Shaping a nanobody against a bacterial nucleotidyltransferase

Our target is a nucleotidyltransferase from an Acidimicrobiales bacterium, possibly a single domain of it: MSRIDAQKAQLQKARDFLDRILNSEENEIQRAAAIQAFEVGFELAWKYLKNLVEENGTLVASPKSVFREAAKQGLLESPEVWFDFLIARNNTVHTYIEDLANEVYKFIRISFLDELDKLIRIEI

Our starting binder is this nanobody, numbered sequentially along its chain, as the target is: QVQLQESGGGLVQPGGSLRLSCAASGTLSRYFPTGWYRQAPGKERELVASILGDRDINYAESVEGRFTISRDNVKNTLYLQMNSLKPEDTAMYYCRDGPGTSWGQGTQVTVSS

The two are predicted to dock like this:
């Protein structure tokens, strides 16, 4: 199993765990769990994309540069939703603020699983 | 969930101006970009302008210097001032209050001689 195949398997496991959380009873504890699972999933996703981008010869150092380059290479249709996930990820340290936690959770619930599924479907 | 209503579109000649408004039923997001998107016939929807908070503003390269985004947090309204309009600005214009907002019907801008 290649390094990229192993990363894809890890990303699949993170996606499935978040899906289980999102399908459980919605409450403050469930939302906190979803946000933490998002943190893990985001880290795995951008590092997976980093390795895919660098397989094609371009070195990238930051999540923002990874998403921009991945879009240029056709691995992402657009980097914009991933820029928004980066904003959400950077704000997770402040999710003790209820309004912020609710906005982050809503974004995760609506969009993040679908975007993870698109990454998992990339042909290696 | 905040409801958004776009208005202010119309038919204008090249070089003309329009001001779009996006009235929100509640408080606009403080934590994610709020912005304007457009979709021309046969093209994908694209970002035109966005604002995060009060000051972190981004414009599409094709509109920079001609369009100005602003927001009024008392009225919960997002604006797009469009100057020096070109035929390529013809599109349906939509506002969005953070990620995950459903797209509305938008407001049509048509630039034609």
């Amino acid at each position: 199993m290649s390094r990229i195949d192993a990363q894809k398997a890890q990303l699949q496991k993170a996606r499935d765990f978040l899906d289980r959380i999102l399908n459980s009873e919605e409450n403050e504890i469930q939302r906190a769990a979803a946000i933490q699972a998002f943190e893990v999933g985001f880290e795995l996703a951008w590092k997976y994309l980093k390795n895919l981008v660098e397989e094609n010869g371009t070195l990238v150092a930051s999540p923002k540069s990874v998403f921009r380059e991945a879009a240029k290479q056709g691995l992402l249709e657009s980097p914009e939703v991933w820029f928004d996930f980066l904003i959400a990820r950077n704000n997770t340290v402040h999710t003790y603020i209820e309004d912020l936690a609710n906005e982050v959770y809503k974004f995760i619930r609506i969009s993040f699983l679908d975007e993870l599924d698109k990454l998992i479907r990339i042909e290696i | 969930q905040v409801q958004l209503q776009e208005s202010g579109g119309g038919l204008v000649q090249p070089g003309g101006s329009l001001r779009l408004s996006c009235a929100a039923s509640g408080t606009l997001s403080r934590y994610f970009p709020t912005g304007w998107y457009r979709q021309a016939p046969g093209k994908e929807r694209e970002l035109v302008a966005s604002i995060l908070g009060d000051r972190d503003i981004n414009y599409a390269e094709s509109v920079e210097g001609r369009f100005t985004i602003s927001r009024d947090n008392v009225k919960n309204t997002l604006y797009l001032q469009m100057n020096s309009l070109k035929p390529e600005d013809t599109a349906m214009y939509y506002c969005r209050d953070g990620p995950g907002t459903s797209w509305g019907q938008g407001t049509q801008v048509t630039v034609s001689s």

Every structure and binding outcome here is a computational prediction, and none comes from an assay.

We begin with Y31→R + P33→A + G100→D in the binder. This variant is predicted to be a much weaker binder than the incumbent, our best design so far. In CDR1, Y31 lies against the target's D99, L100 and E103, and P33 against its I87, while G100 in CDR3 just brushes its I110. The variant has no reliable pose, so we cannot read its new contacts. Arginine might seem to suit those acids, but losing the ring may cost more than the charge offers.

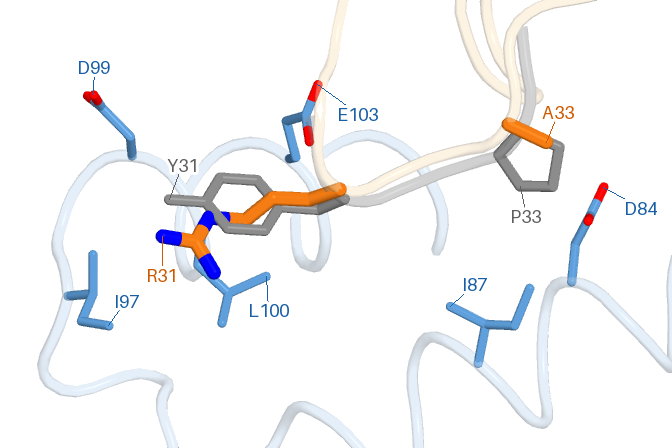
Y31→R + P33→A laid onto the incumbent's pose near target I87, D99, L100 and E103, with old side chains gray, new ones orange and target residues blue. The close-ups each come from a single predicted structure, whose polar contacts are dashed; a bond that most other predictions lack is treated as absent in the text.

Next is Y31→W + F32→D. As long as this pair is included, the binder is expected to underperform the incumbent badly. F32 in CDR1 rests on the target's I87, A88, E103 and F107, a mostly nonpolar patch. Aspartate would bring a negative charge onto that patch, close to an acid. That is the likelier problem, though with no settled pose we cannot clear the bulky tryptophan.

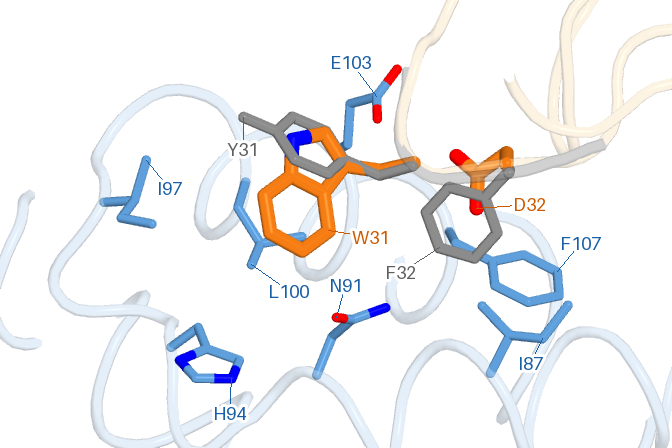
Y31→W + F32→D laid onto the incumbent's pose near target I87, L100, E103 and F107.

If we now make S29→I + Y31→M + P99→V + G100→R, the binder is predicted to hold the target far less strongly. S29 in CDR1 hydrogen-bonds to the target's E103, which an isoleucine side chain cannot do. The ring at 31 goes too, and CDR3 changes where P99 meets the target's F107. No dependable pose emerges, and we cannot apportion the blame.

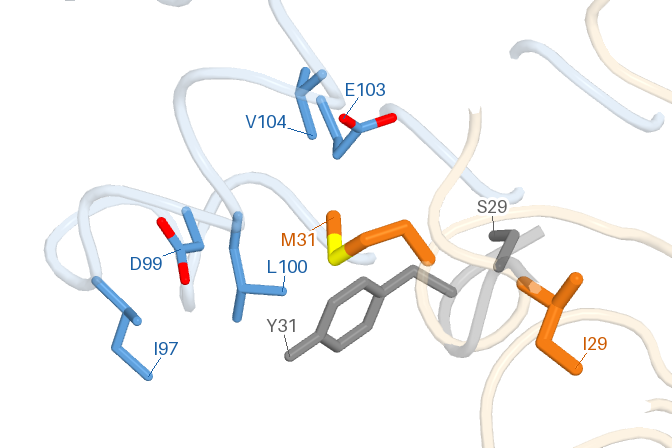
Y31→M + S29→I beside target D99, L100 and E103.

With F32→L + P33→T + T101→Q in place, the modelled target is engaged much worse than by the incumbent. F32 and P33 both cover the target's I87, while T101 in CDR3 has no lasting contact. Shrinking one ring and releasing the proline's backbone constraint might unsettle CDR1, but the variant cannot be placed with confidence, so that is a guess.

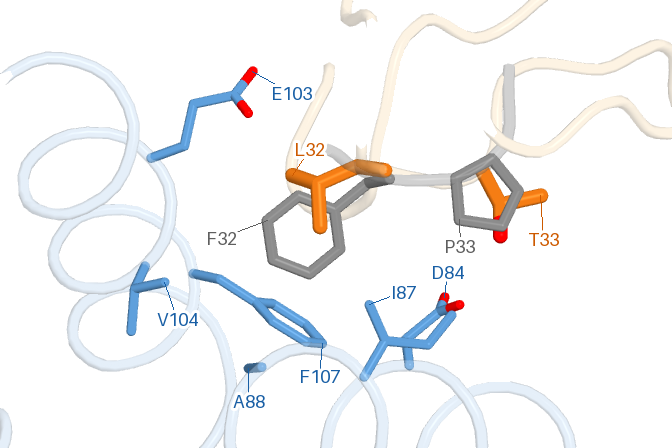
F32→L + P33→T laid onto the incumbent's pose near target D84, I87, A88 and F107.

For S29→D + Y31→P + F32→D + P33→E, the predicted affinity comes out far behind the incumbent's. All four positions touch the target, and the variant finds no convincing pose. We are removing both aromatic rings and bringing three acids toward the target's D84, D99 and E103, so repulsion and lost packing are both plausible.

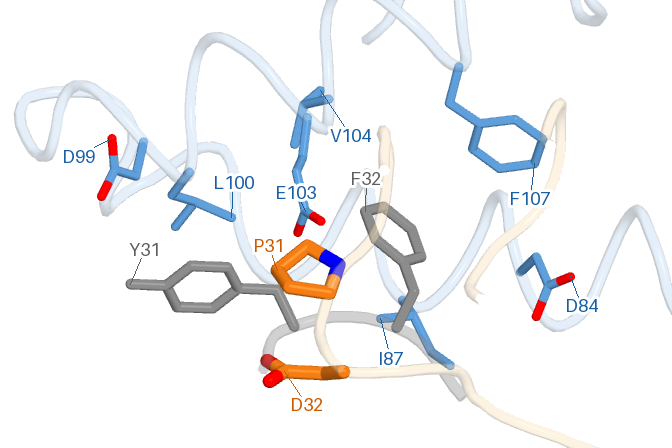
F32→D + Y31→P laid onto the incumbent's pose near target D84, I87, D99 and E103.

We try R30→K + P33→T + P99→L + T101→Q, and binding rises, per the model. In CDR1, R30 had no stable partner, whereas K30 forms a salt bridge with the target's D99 and a backbone hydrogen bond to its E103. T33 only grazes the target's D84 and I87. In CDR3, L99 reaches the target's E103 as well as F107, and Q101 lies against its V81 and F107 while hydrogen-bonding to its D84. The longer CDR3 side chains seem to cover surface that was going unused, though no single change can claim the gain. We carry all four forward as the new incumbent.

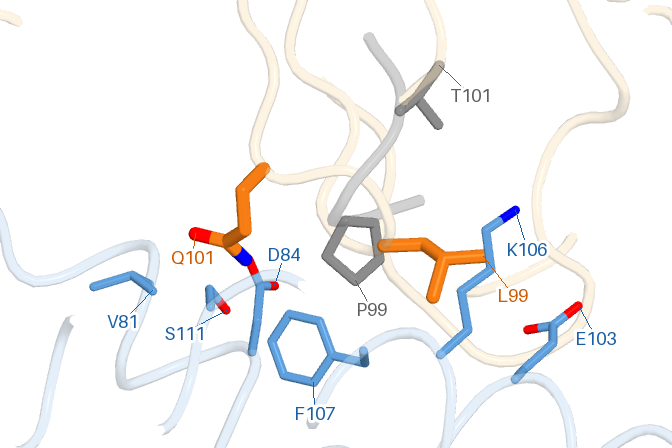
P99→L + T101→Q beside target V81, D84, E103 and F107.

The Y31→F + G53→N variant is predicted to be a weaker binder than this incumbent. Phenylalanine keeps the packing at 31 but lacks the hydroxyl that now hydrogen-bonds to the target's D99. Position 53, in CDR2, finds no steady partner as glycine or asparagine. Elsewhere, F32 gains contact with the target's D84, but S29 loses its bond to the target's E103. The lost hydrogen bonds may explain the drop in this setting.

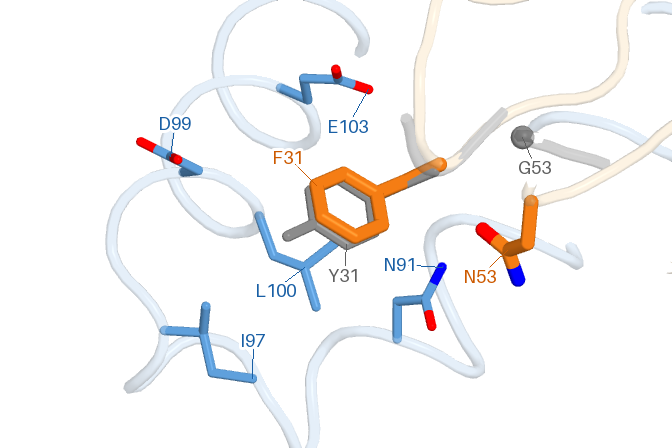
Y31→F + G53→N beside target N91, D99, L100 and E103.

As long as Y31→F + F32→L + L52→V is included, the binder is expected to outbind the incumbent by a wide margin, and this becomes our new incumbent. F31 again gives up the bond to the target's D99, so that bond is evidently dispensable. L32 keeps the target's A88 and F107, trades V104 for D84 and I87, and forms a backbone hydrogen bond to E103. V52 in CDR2 stays against the target's I87, and T33 gains a backbone bond to its D84. Perhaps the smaller side chains let CDR1 sit closer to the target's acids. Notice that we now carry every change from the fourth step, which fared so poorly on the starting design. Context matters.

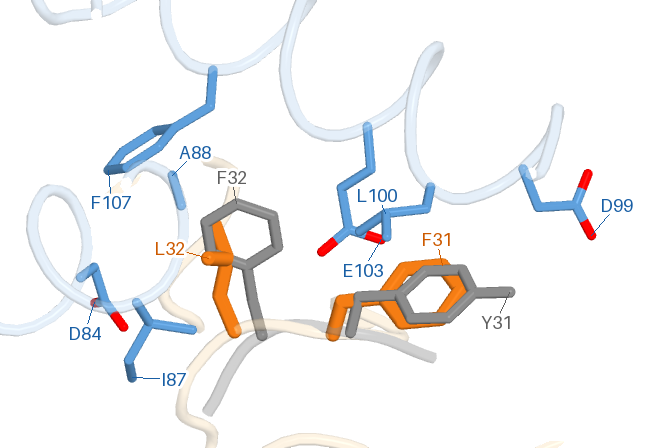
F32→L + Y31→F beside target D84, I87, A88, L100, E103 and F107.

If we make L32→F + T33→E + T34→V + Q101→G, the binder is predicted to bind less strongly. T33 bonds to the target's D84 through both backbone and side chain, while glutamate holds on to nothing. Glycine abandons Q101's contacts with the target's V81, D84 and F107, and CDR1 position 34 stays out of contact. The pose shifts, with F32 moving toward the target's N91 and L100. F31 and L99 find new contacts, but V52 leaves the target's I87, and framework Y37 and CDR3's R96 lose their packing and hydrogen bond, respectively, with its E80. Losing the anchors on D84 may be what lets the binder slide.

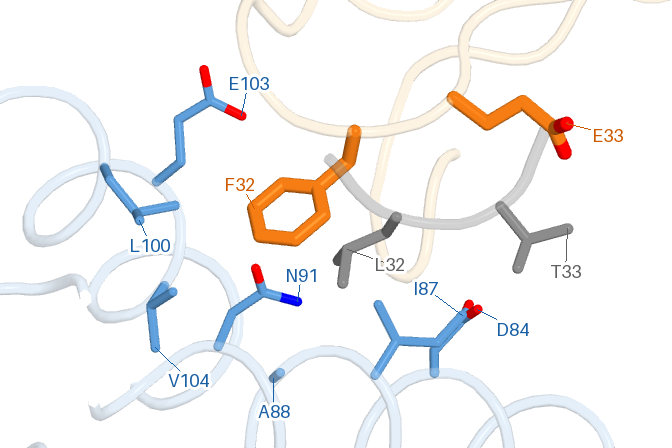
L32→F + T33→E beside target D84, I87, N91, L100 and E103.

With S29→H + F31→Y + T33→K + V52→Y in place, the target is predicted to be engaged far worse than by the incumbent, and no trustworthy pose appears. S29 and T33 are small hydrogen-bond donors to the target's E103 and D84, and V52 fits against its I87. Larger residues may simply crowd these spots, even a lysine whose charge should suit D84.

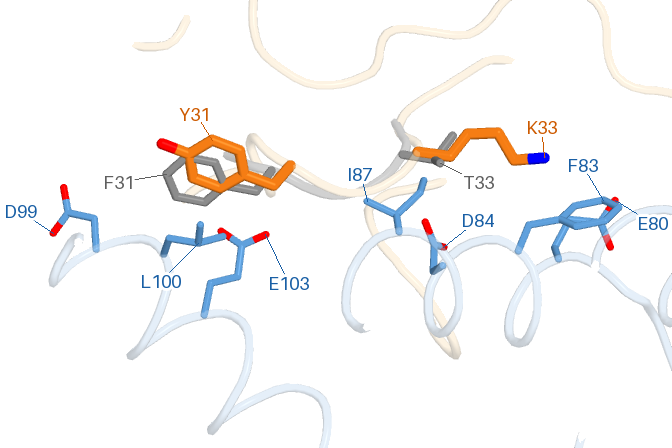
F31→Y + T33→K laid onto the incumbent's pose near target D84, I87, D99 and E103.

For F31→S + L32→Q + R96→Q + Q101→R, the computed affinity comes out far behind. The two nonpolar CDR1 side chains that cover the target's L100, I87 and F107 turn polar. Glutamine cannot reproduce R96's salt bridge to the target's D84, and arginine at 101 brings charge toward its V81 and F107. Any of these could hurt, and the pose is too uncertain to say which.

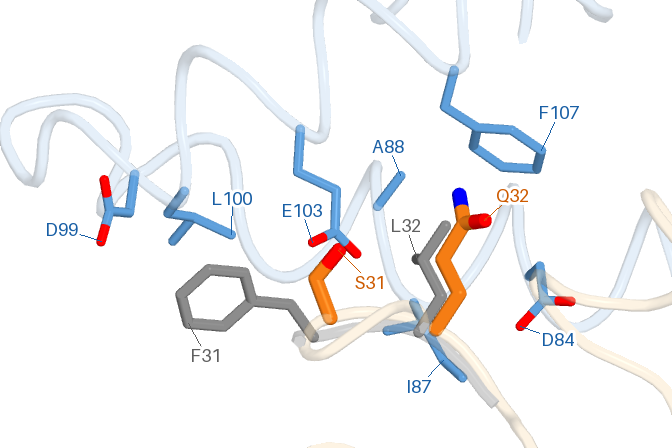
L32→Q + F31→S laid onto the incumbent's pose near target I87, A88, L100 and F107.

We try F31→Y + L32→F + I57→L + L99→A, and modelled binding drops sharply. Y31 regains its bond to the target's D99, but F32 lacks leucine's contact with its D84 and the backbone bond to its E103. A99 reaches only the target's E103, giving up K106 and F107, and R96 loses its bond to the backbone of the target's E80. Position 57 in CDR2 stays off the interface. One recovered hydrogen bond apparently cannot pay for those losses.

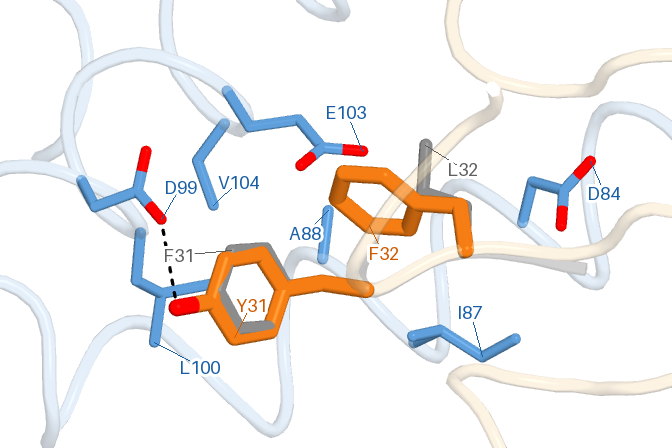
L32→F + F31→Y beside target D84, I87, D99, L100 and E103.

The L32→F + R96→P + G98→T + L99→A variant is predicted to be a much weaker binder than the incumbent. It repeats two changes we just saw and also removes the arginine that engages the target's E80 and D84. G98 in CDR3 lightly touches the target's D84 and F107, where threonine may not fit. The model gives no firm pose, and proline could also distort the base of that loop.

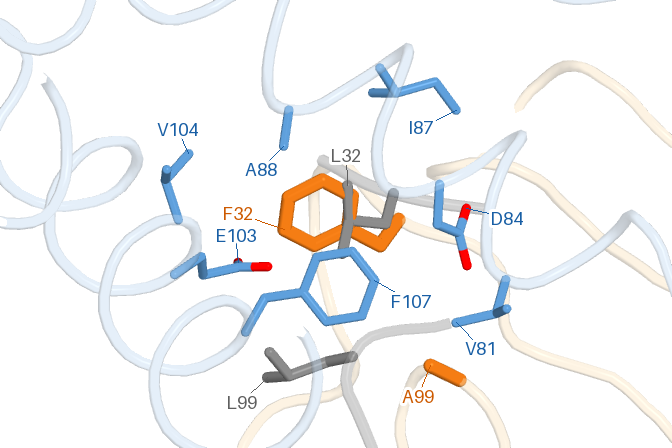
L32→F + L99→A beside target D84, I87, E103 and F107.

As long as G53→N + G100→S is included, the binder is expected to outbind the incumbent, and we keep both. Glycine at 53 had no partner, but N53 hydrogen-bonds to the target's N91, amide to amide. Position 100 has no steady contact before or after. The new bond is the visible explanation, though serine could help by shaping CDR3. In the seventh step the same asparagine made no such bond, so it seems to depend on its surroundings.

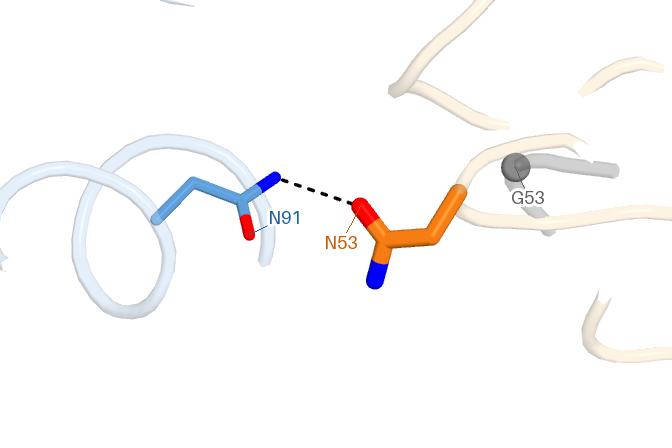
G53→N beside target N91.

If we make V52→A + L99→I + Q101→L, the binder is predicted to bind far less strongly, with no credible pose. Alanine shortens the side chain meeting the target's I87. Isoleucine branches earlier than the leucine lying along the target's E103, K106 and F107, and leucine at 101 replaces an amide beside its V81 and F107. These swaps look mild, which suggests that shape matters here as well as hydrophobicity.

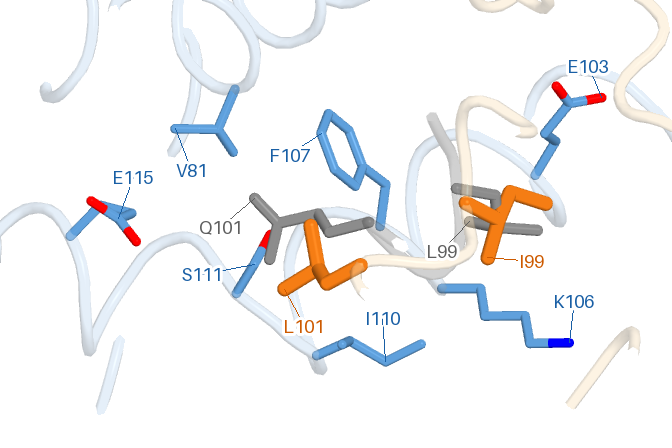
L99→I + Q101→L beside target V81, E103, K106 and F107.

With F31→Y + T33→E + V52→I + Q101→G in place, the modelled target is engaged much worse than by the incumbent. Y31 adds hydrogen bonds to the target's D99 and N91. But E33 replaces two bonds to the target's D84 with a like charge beside it, I52 hardly reaches its I87, and G101 leaves its V81 and F107 behind. N53 also loses its bond to the target's N91. Repulsion and lost packing probably outweigh what tyrosine brings.

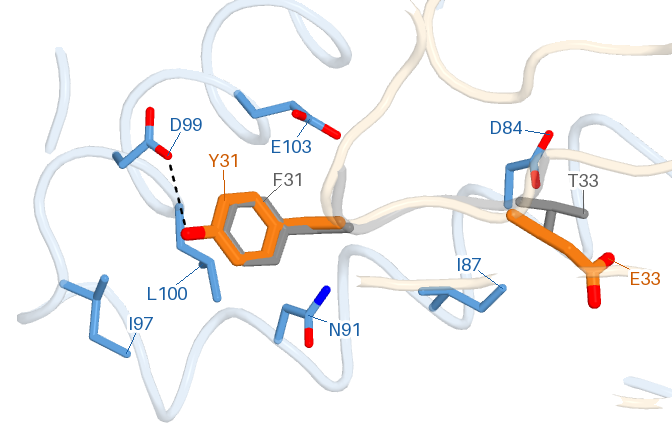
F31→Y + T33→E beside target D84, I87, N91, D99 and E103.

Our best design therefore carries R30→K + Y31→F + F32→L + P33→T + L52→V + G53→N + P99→L + G100→S + T101→Q. It has a confidently modelled interface and is predicted to bind far better than the start: QVQLQESGGGLVQPGGSLRLSCAASGTLSKFLTTGWYRQAPGKERELVASIVNDRDINYAESVEGRFTISRDNVKNTLYLQMNSLKPEDTAMYYCRDGLSQSWGQGTQVTVSS

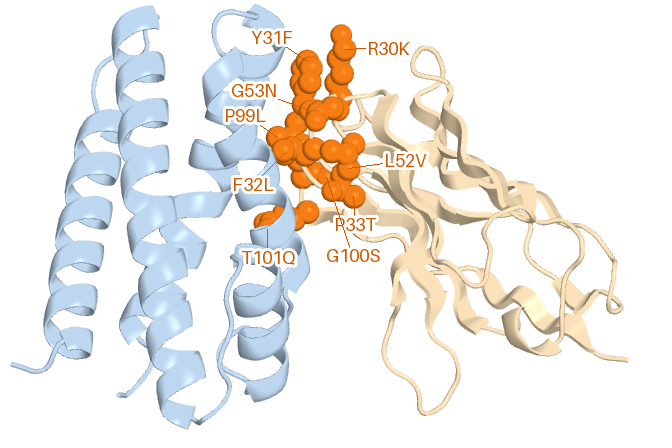
The final complex, with the target pale blue, the binder pale orange and side chains that differ from the start as orange spheres.

So what does this target want? The predictions favor nonpolar cover for its helical face, with well-placed donors for its acids. For packing, that means binder F31 over target L100, L32 over target I87, A88 and F107, a compact V52 against target I87, and L99 and Q101 around target F107. For polar contacts, the target's E103 takes hydrogen bonds from S29 and the binder's backbone at 30 to 32, its D84 pairs with T33 and R96, and its N91 with N53. Binder Y37 and R96 also rest against target E80.

The predictions argue against acids at binder positions 32 and 33, polar replacements for the ring at 31, bulky residues at 29 and 52, losing R96, and trimming 99 or 101 to alanine or glycine. Since the changes always came in groups, these preferences are inferences about combinations, and a change that disappoints in one background may deserve another try in the next.